Mutating a minibinder against a Panacea domain-containing protein from Adlercreutzia

Target: MANIFDVAEFILNDLDTSSTMKLQKIIFYSHAYHLVHYGSPLVNSRVEAWANGPVFPELFSKHRHSFVVAHGHFAPYAPGEKLTTSEVVSIRRALQAFRSKTGSELSELTHSEVPWVKAREGLSPSARSHNEITNAAIRSFYAVGTGANPLFAAR
Starting minibinder: MTDEEIYEALKRFLKRFGKFSEEENEALLELGKTNPAEFFQILIEAVSKTDSEELKEEFAKIFEAWLAQ

Backbone model:
């Protein structure tokens, strides 16, 4: 299990820069991949179902007042611990699937998937919510494949 | 911030930003109503190219308020 700020810095080392919205979604999908393929969470951070998709509030607290972040942005908060093989594979799979996508495209993708949809059930589209997207909900949905998600496409 | 406050802030921001015609600003504000994520993606790209730290900070506050919904 990795620290979210080490995960963020690993991703930014690969992308150089990213919108904060894209970064949040890549970490979410890396976390989902690790849950499905390795049976344990990538990060120990809480995930919430915000209006524009899954968000890690711990990460959000460290990119306030930014819309784009560069490699090094989270270094003050990162322990600097080496990621394990399963953690690196999970992040690289998510990057391979989503590097060419915008934060907007990834946000729309999460809106079509059960973990976010169920956590938002009964809320208006713009309603503020801190409802958790649980690891169990994430693993349960993505384990069976989602035809539309290239990270979890069933063959 | 409420949805109305975000909209009014974006309207003021687009006028100050000054990179788009009045007609283009109207089209962008309409896009913001129908597809706000795409609207913000366009602005992220445009604002990141400016040299104005004041405009960048103003935009970042509006974007953060939208994200936190």
């Amino acid at each position: 299990m990795a620290n979210i700020f080490d995960v963020a810095e690993f991703i930014l080392n690969d992308l150089d820069t990213s919108s904060t919205m894209k970064l949040q979604k890549i970490i979410f999908y890396s976390h989902a991949y690790h849950l499905v393929h390795y049976g344990s969470p990538l990060v120990n951070s809480r995930v919430e179902a915000w209006a524009n998709g899954p968000v890690f509030p711990e990460l959000f607290s460290k990119h306030r007042h930014s819309f784009v972040v560069a490699h090094g942005h989270f270094a003050p908060y990162a322990p600097g611990e080496k990621l394990t093989t399963s953690e690196v594979v999970s992040i690289r799979r998510a990057l391979q699937a989503f590097r060419s996508k915008t934060g907007s495209e990834l946000s729309e993708l999460t809106h079509s998937e059960v973990p976010w949809v169920k956590a938002r059930e009964g809320l208006s589209p713009s309603a503020r919510s801190h409802n958790e997207i649980t690891n169990a909900a994430i693993r349960s949905f993505y384990a069976v494949g989602t035809g539309a998600n290239p990270l979890f496409a069933a063959r | 911030m409420t949805d109305e406050e975000i909209y009014e802030a974006l309207k003021r921001f687009l006028k100050r930003f000054g990179k788009f015609s009045e007609e283009e600003n109207e089209a962008l504000l309409e896009l913001g109503k129908t597809n706000p994520a795409e609207f913000f993606q366009i602005l992220i790209e445009a604002v990141s190219k400016t040299d104005s730290e004041e405009l960048k900070e103003e935009f970042a506050k509006i974007f953060e308020a939208w994200l936190a919904q």
Every structure and every verdict on binding here is computed, not measured.

1. The first parent is the starting design. What happens if S48V and Q69R are made together? S48 sits in helix 3 of the binder, where it touches the target's F67. Q69 is the last residue of the chain, in a loop, and its backbone shares an H-bond with the backbone of the target's A51. The pair is expected to help. V48 keeps its contact with the target's F67 and adds V68, while R69 keeps the backbone H-bond and now also lies against A51 and S126. A likely reason is that nonpolar valine suits these nonpolar neighbors better than serine does, though the trial cannot divide the credit between the two mutations. Both are carried forward into the new parent.

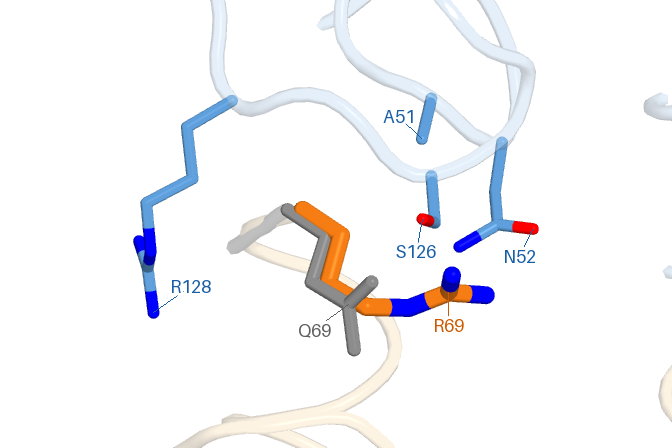
Close-up of Q69R, with the old side chain in gray, the new one in orange and the target's A51, N52, S126 and R128 in blue. Each close-up shows one of several predicted models, with close polar atoms joined by dashes; the text counts only contacts that most of the models share.

2. Can the edges of the interface take a change of character? This trial combines D3T, I44S and R69E. In the parent, D3 in helix 1 makes an H-bond to the target's S126, I44 in helix 3 rests against S19 and F67, and R69 holds A51 and S126. The predicted effect is strongly negative, and the parent stays. The model no longer settles on a trustworthy placement for the binder, so there are no new contacts to read. One plausible contributor is I44S, which puts a small polar side chain where a larger nonpolar one had met the target's F67, but the three mutations cannot be separated.

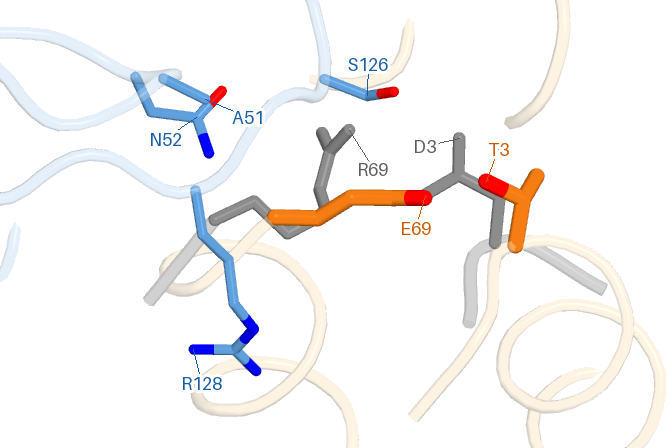
Close-up of R69E and D3T, the variant laid onto the earlier design's pose, with the target's A51, N52, S126 and R128.

3. How much does the shape of a nonpolar side chain matter? Consider V48I with F59L, two mutations that stay nonpolar. V48 touches the target's F67 and V68 from helix 3, and F59 meets the same F67 from helix 4. Mild as the swaps look, they are expected to hurt badly, and the parent is kept. Again the modelled complex is too uncertain to give dependable contacts. Perhaps the loss of the aromatic ring at 59 matters, since leucine cannot offer the target's F67 a ring-to-ring contact, but V48I may share the blame.

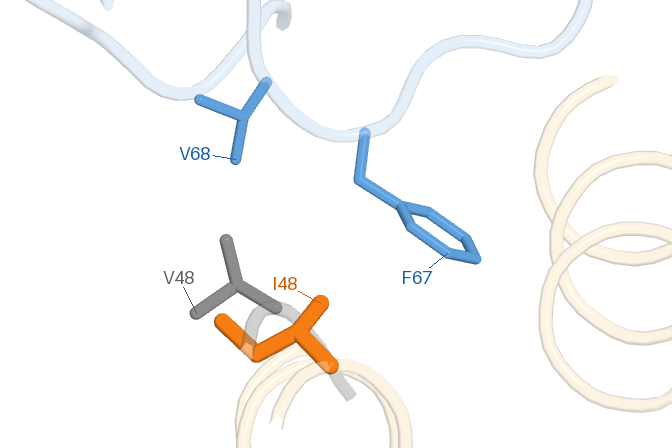
Close-up of V48I, with the target's F67 and V68.

4. What if three contacts are altered at once, by D3N, V47E and W66A? D3 makes its H-bond to the target's S126. V47, in helix 3, lies against F67. W66, near the end of helix 4, covers M21 and N52, and its backbone makes an H-bond to N52. The predicted effect is strongly negative, so the parent does not change. No reliable arrangement emerges from the model. The likely trouble includes a charged glutamate facing the target's aromatic F67 and the loss of tryptophan's broad surface, with no way to say which costs more.

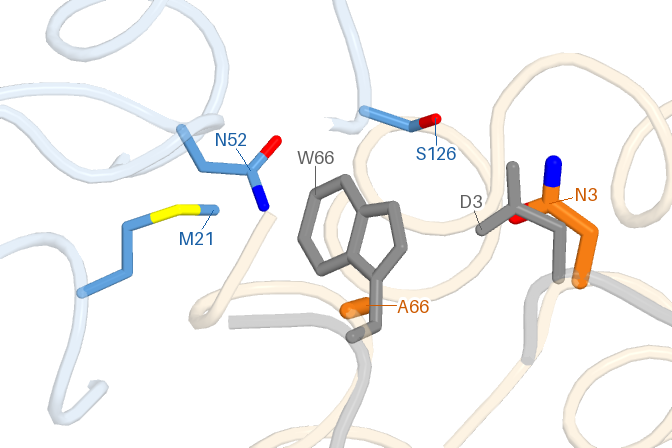
Close-up of W66A and D3N, the variant laid onto the earlier design's pose, with the target's M21, N52 and S126.

5. Is there spare room beside a small residue? A60I tests this alone. A60 sits in helix 4, in contact with the target's H65 and S66. The mutation is expected to hurt, and by a large margin, so alanine stays in the parent. The model gives no dependable pose from which to list contacts for I60. Because nothing else changes, the loss belongs to this mutation, and the simplest inference is size: isoleucine is much bulkier than alanine, and the space facing H65 and S66 seems too tight for it.

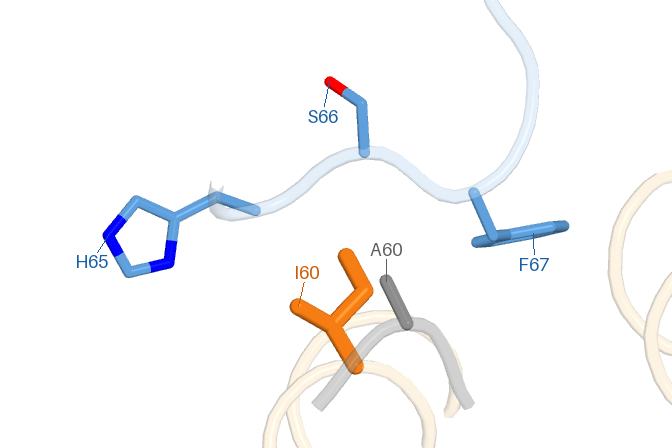
Close-up of A60I, with the target's H65, S66 and F67.

6. Can two side chains be trimmed slightly without harm? The mutations are I44V and W66Y. I44 reaches the target's S19 and F67; W66 covers M21 and N52 and makes its backbone H-bond to N52. Together they are expected to hurt, and the parent stands. V44 still meets F67 but no longer S19. Y66 keeps the backbone H-bond, gains another H-bond to N52 and loses M21. Elsewhere, the binder's A37 lets go of the target's S104. The likely reason is lost nonpolar contact, as both new side chains are smaller, and the extra H-bond does not appear to make up for it.

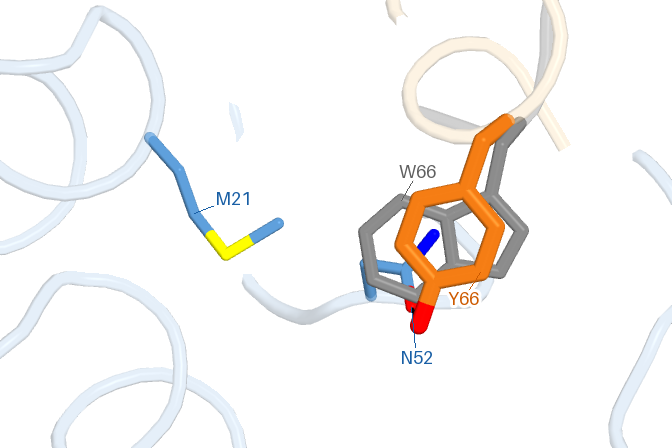
Close-up of W66Y, with the target's M21 and N52.

7. Would a greasy ring serve better than a charge near the target's R64? Here A60S is joined by E64F. A60 touches H65 and S66. E64, also in helix 4, lies against F60 and R64, forms a salt bridge with R64, and makes H-bonds to H65, including one to its backbone. The predicted effect is negative, and the parent is retained. F64 touches F60, H63 and R64, but the salt bridge and H-bonds are gone. S60 keeps H65 and loses S66. The binder's A68 gains F60, while V48 loses the target's F67. Probably an uncharged ring is a poor replacement for a negative charge beside the positive R64, though A60S may contribute.

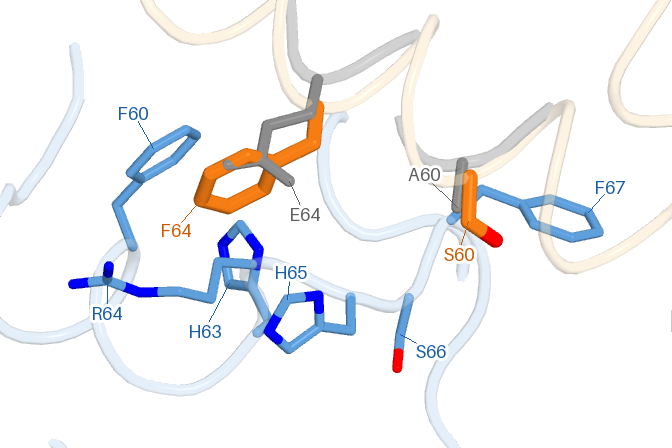
Close-up of E64F and A60S, with the target's F60, H63, R64, H65, S66 and F67.

8. And if the charge at that position is reversed? I44V returns, this time with E64R. I44 still touches the target's S19 and F67, and E64 still has its salt bridge to R64 and its H-bonds to H65. This pair is expected to hurt severely, and the parent is unchanged. The predicted complex is too unsettled for its contacts to be trusted. The probable reason is charge: arginine on the binder would face arginine on the target, and like charges repel. I44V came along too, so the whole loss cannot be pinned on E64R.

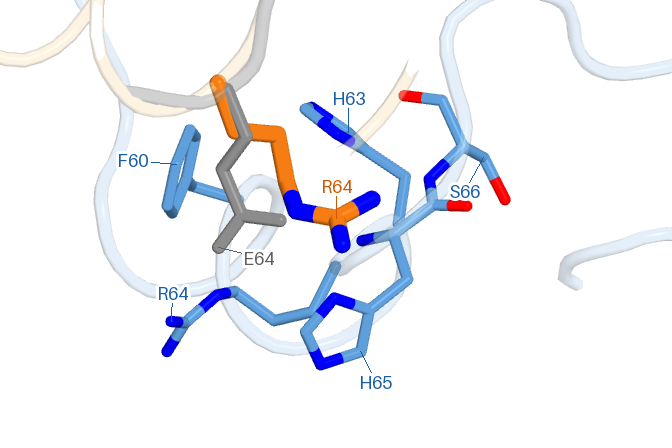
Close-up of E64R, the variant laid onto the earlier design's pose, with the target's F60, H63, R64, H65 and S66.

9. If a smaller residue at 44 has not paid off, does a bigger one? I44F is tried by itself, replacing the isoleucine that meets the target's S19 and F67. The predicted effect is negative, so I44 remains. Curiously, F44 keeps both of those contacts and adds V68. The contacts alone therefore do not explain the result. It is a useful reminder that a longer list of neighbors is not the same as a better predicted interface.

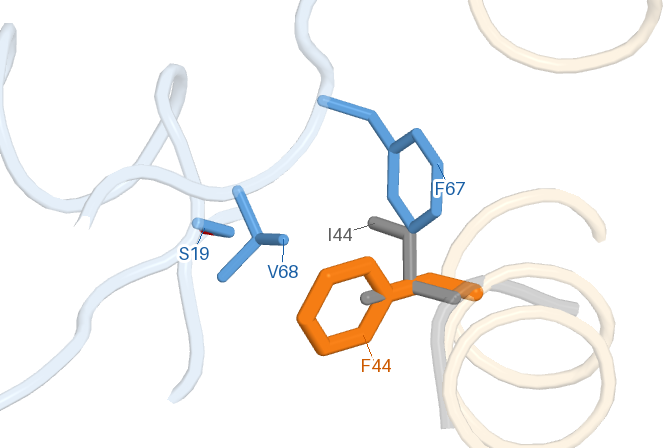
Close-up of I44F, with the target's S19, F67 and V68.

10. What does an aromatic ring do near the end of helix 4? L67F is the only mutation here. In the parent, L67 touches just the target's M21. The mutation is expected to help, and by a wide margin. F67 of the binder now reaches M21, W50, V55, F60 and H63. The neighbors adjust: A60 gives up H65 and S66 for the target's F67, and F63 loses M21. The likely reason is that a larger, aromatic side chain suits a patch that is itself rich in aromatic and nonpolar residues. As a single mutation, L67F earns the credit, and it joins the parent.

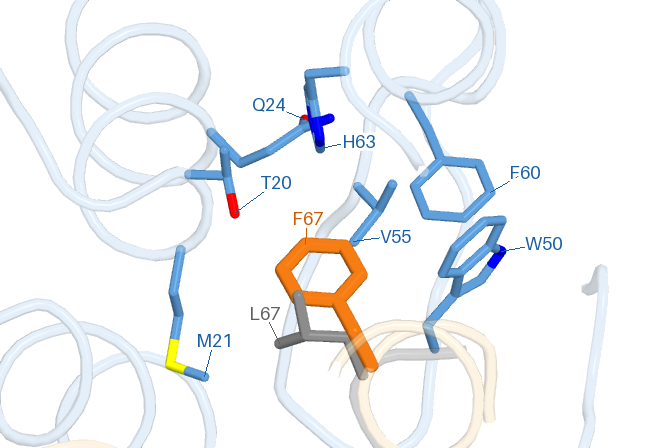
Close-up of L67F, with the target's T20, M21, Q24, W50, V55, F60 and H63.

11. Does a mutation away from the interface register at all? E23D shortens a side chain in helix 2 that has no lasting contact with the target, and keeps its negative charge. The predicted effect is neutral, about the same as the parent, which is therefore kept. D23 touches nothing on the target either. The model does show the binder's N35 making an H-bond to the target's E108, but this brings no clear gain. A conservative change far from the target would be expected to matter little.

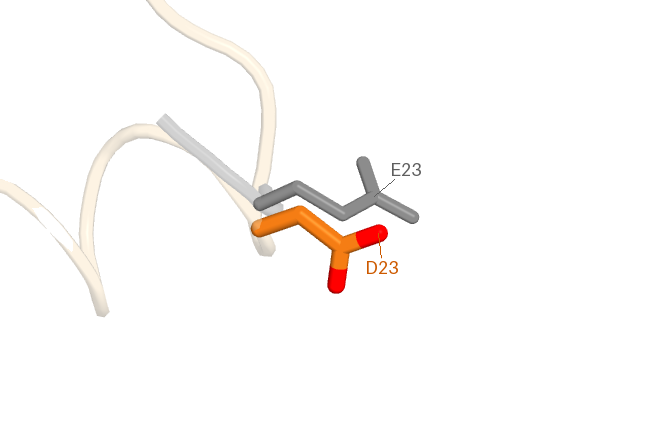
Close-up of E23D, with no target residue near enough to be drawn.

12. Can the new ring at 67 be made more polar? F67H is tried with E38D and K56R. The binder's F67 touches the target's M21, W50, V55, F60 and H63. E38, in helix 3, makes H-bonds to S104 through both its backbone and its side chain, and K56, in helix 4, lies against the target's F67. The set is expected to hurt, and the parent holds. D38 keeps both H-bonds, but R56 has only a marginal contact with F67. H67 touches T20, M21 and F60, losing W50, V55 and H63, and A60 loses the target's F67. Histidine is smaller and more polar than phenylalanine, which probably suits this patch less well.

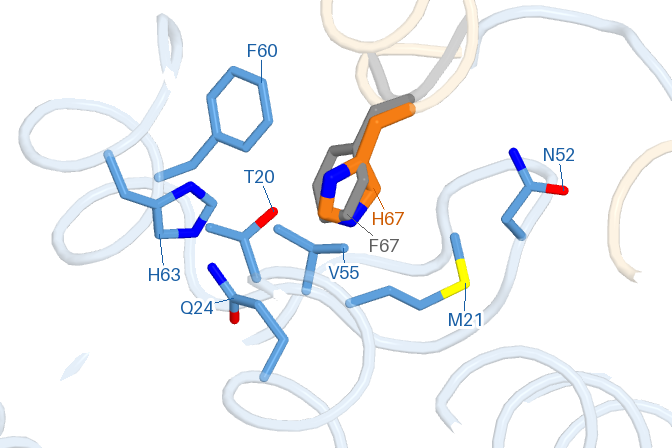
Close-up of F67H, with the target's T20, M21, Q24, N52, V55, F60 and H63.

13. What if a charge replaces a ring that faces another ring? F63D acts alone in helix 4, where the binder's F63 meets the target's F67. The predicted effect is negative, and F63 stays. D63 still touches the target's F67, and the binder's own F67 picks up T20 and Q24. So contact is not lost; its character changes. A charged, polar aspartate is likely a poorer partner for an aromatic side chain than phenylalanine is.

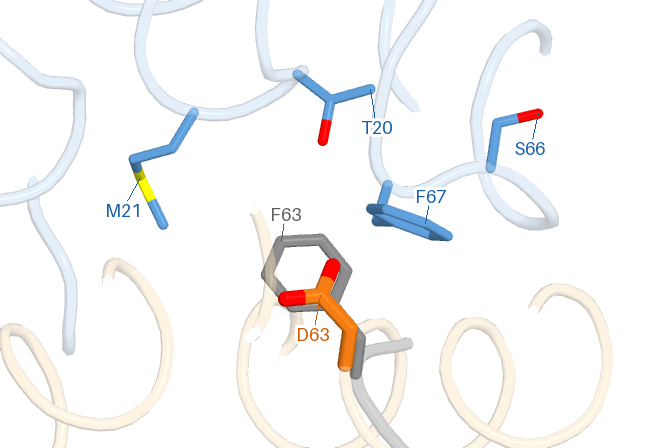
Close-up of F63D, with the target's T20, M21, S66 and F67.

14. Could mutations that mostly avoid the target still matter? I6L in helix 1 and G32L in helix 2 change residues with no steady target contact, while E38K alters the residue that makes two H-bonds to the target's S104. Together they are expected to help. K38 gives up both H-bonds and keeps only a slight contact with S104. In exchange, the side chain of Q41 gains H-bonds to the backbones of G103 and S104, while W66 loses its backbone H-bond to N52. With gains and losses mixed, the contacts do not settle which mutation helps, or why. All three enter the parent.

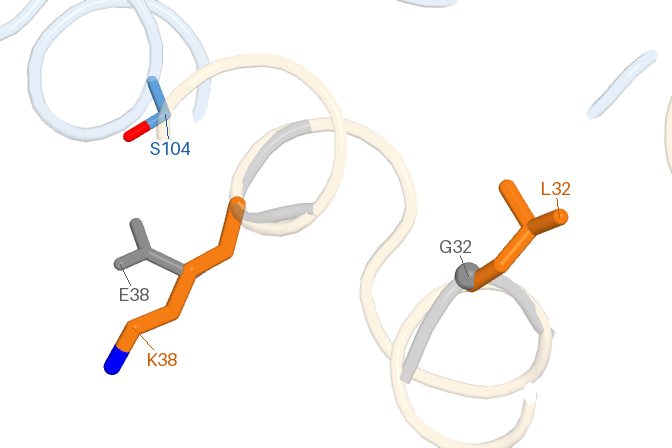
Close-up of E38K and G32L, with the target's S104.

15. How does helix 4 fare if two neighbors that meet the target's F67 are changed? The mutations are K56L and F59N, and both original residues touch that F67. The predicted effect is strongly negative, so the parent remains. Neither L56 nor N59 keeps a steady target contact. Q41 now touches F67, F63 reaches S66 and E64 reaches F60, but A37 loses S104, and Q41 loses T102 and its H-bond to the backbone of G103. Small, polar asparagine is probably a weak substitute for an aromatic ring here, though K56L may also play a part.

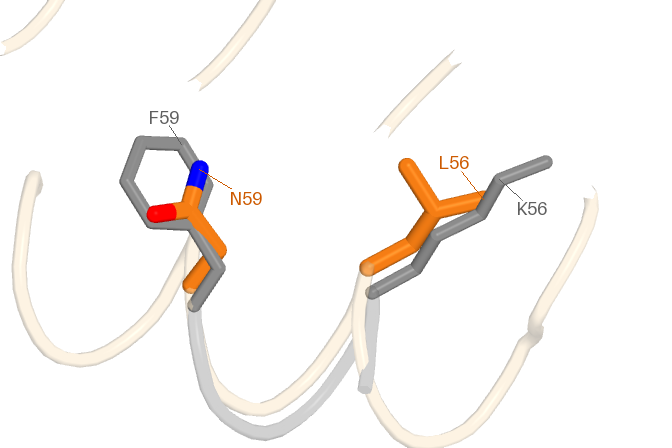
Close-up of K56L and F59N, the old binder laid onto the new pose, with no target residue near enough to be drawn.

16. Can new H-bonds pay for a lost tryptophan? A37Q is paired with W66T. A37 starts helix 3's contact with the target's S104, and W66 covers M21 and N52. The pair is expected to hurt badly, and the parent is kept. Q37 does gain much: a backbone H-bond to S104, an H-bond to S107 and contact with S104 and E108. T66 has a backbone H-bond to N52 but no longer covers M21. Q41 loses its contact with S104 and its H-bonds to the backbones of G103 and S104, while V48 gains the target's F67 and the binder's F67 gains T20. The likeliest cost is tryptophan's large aromatic surface, but A37Q is not cleared.

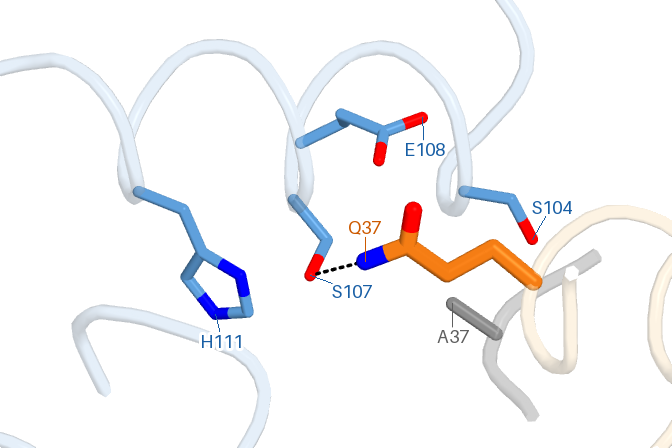
Close-up of A37Q, with the target's S104, S107, E108 and H111.

17. What happens when the end of helix 4 is rewritten by W66L, F67K and A68V? W66 covers the target's M21 and N52, F67 fills the patch of M21, W50, V55, F60 and H63, and A68 touches F60. The predicted effect is strongly negative, and the parent survives intact. The model offers no firm placement, so the new contacts stay unknown. A positive charge in a largely nonpolar, aromatic patch is a likely problem, but all three mutations touch the same region and cannot be told apart.

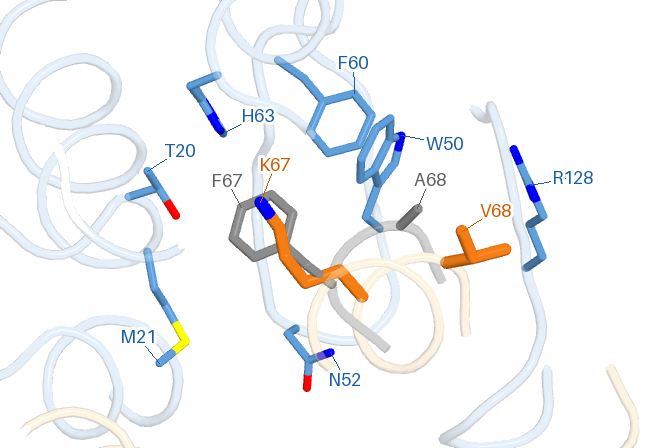
Close-up of F67K and A68V, the variant laid onto the earlier design's pose, with the target's T20, M21, W50, N52, F60, H63 and R128.

18. Would a flexible nonpolar side chain do at 67? F67M comes with E45K and V47E. The binder's F67 has its five neighbors, V47 lies against the target's F67, and E45, in helix 3, has only a slight contact with T102. The set is expected to hurt greatly, leaving the parent as it is. Once more the modelled pose is too doubtful to read. Methionine lacks the aromatic ring, but V47E also places a charge against the target's F67, so the result does not judge F67M on its own.

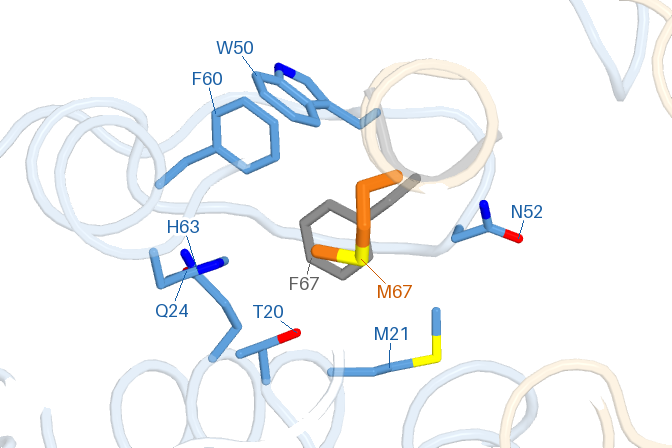
Close-up of F67M, with the target's T20, M21, Q24, W50, N52, F60 and H63.

19. Can the aromatic ring simply move along the helix? K56Y adds one at 56 while F59L removes one at 59, and both positions touch the target's F67. The predicted effect is strongly negative, and the parent is not replaced. Y56 and L59 both still meet F67. The binder's F67 gains T20 and R69 gains S126, but D3 loses its H-bond to S126, and Q41 loses T102 and its H-bond to the backbone of G103. Contacts at the mutated positions do not explain so large a drop; the losses elsewhere hint that the binder sits less favorably.

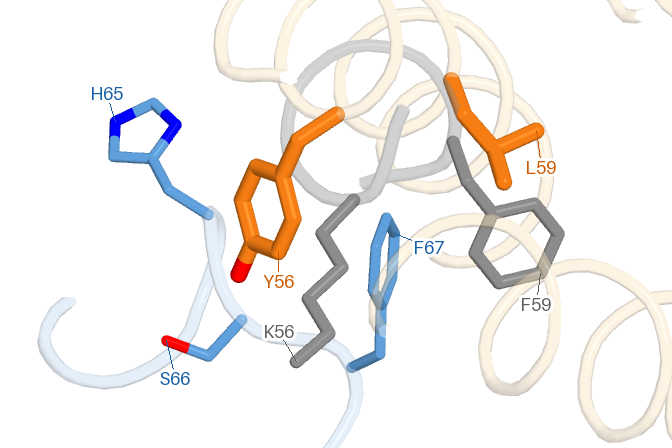
Close-up of K56Y and F59L, with the target's H65, S66 and F67.

The best design overall is the parent formed by S48V + Q69R, then L67F, then I6L + G32L + E38K. It is predicted to be far better than the starting design.

Final design: MTDEELYEALKRFLKRFGKFSEEENEALLELLKTNPAKFFQILIEAVVKTDSEELKEEFAKIFEAWFAR

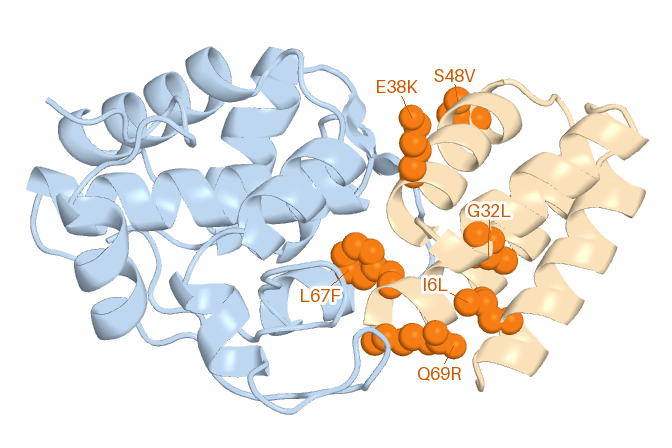
The whole final complex, with the target in pale blue, the binder in pale orange and the side chains that differ from the start as orange spheres.

What, then, does this target want from a binder? The predictions favor a nonpolar, aromatic end to helix 4. The clearest lesson is at 67, where phenylalanine alone brings a large predicted gain by meeting M21, W50, V55, F60 and H63. Histidine, lysine and methionine all do worse there, though always in company. Next to it, W66 is best left alone: tyrosine, alanine, threonine and leucine each appear in a losing set.

The target's F67 is the second center. It favors nonpolar partners at 44, 47, 59 and 63. The evidence is firmest at 63, where aspartate hurts by itself, and at 44, where even phenylalanine does. At 47 and 59 every replacement tried comes with others, so those lessons are softer. K56 also touches this residue, and no set that changes it does well.

Position 60 wants something small, since isoleucine alone is expected to hurt badly. Position 64 favors a negative charge to pair with the target's R64, and D3 is worth keeping for its H-bond to S126, though neither has been tested in isolation. V48, R69 and K38 arrive with predicted gains, but in groups, so their separate worth is open.

What should be avoided? Charge against the target's aromatic residues, bulk at 60, and a positive charge facing R64. And contacts should not merely be counted: the predictions reward the right kind of side chain in the right place more than a longer list of neighbors.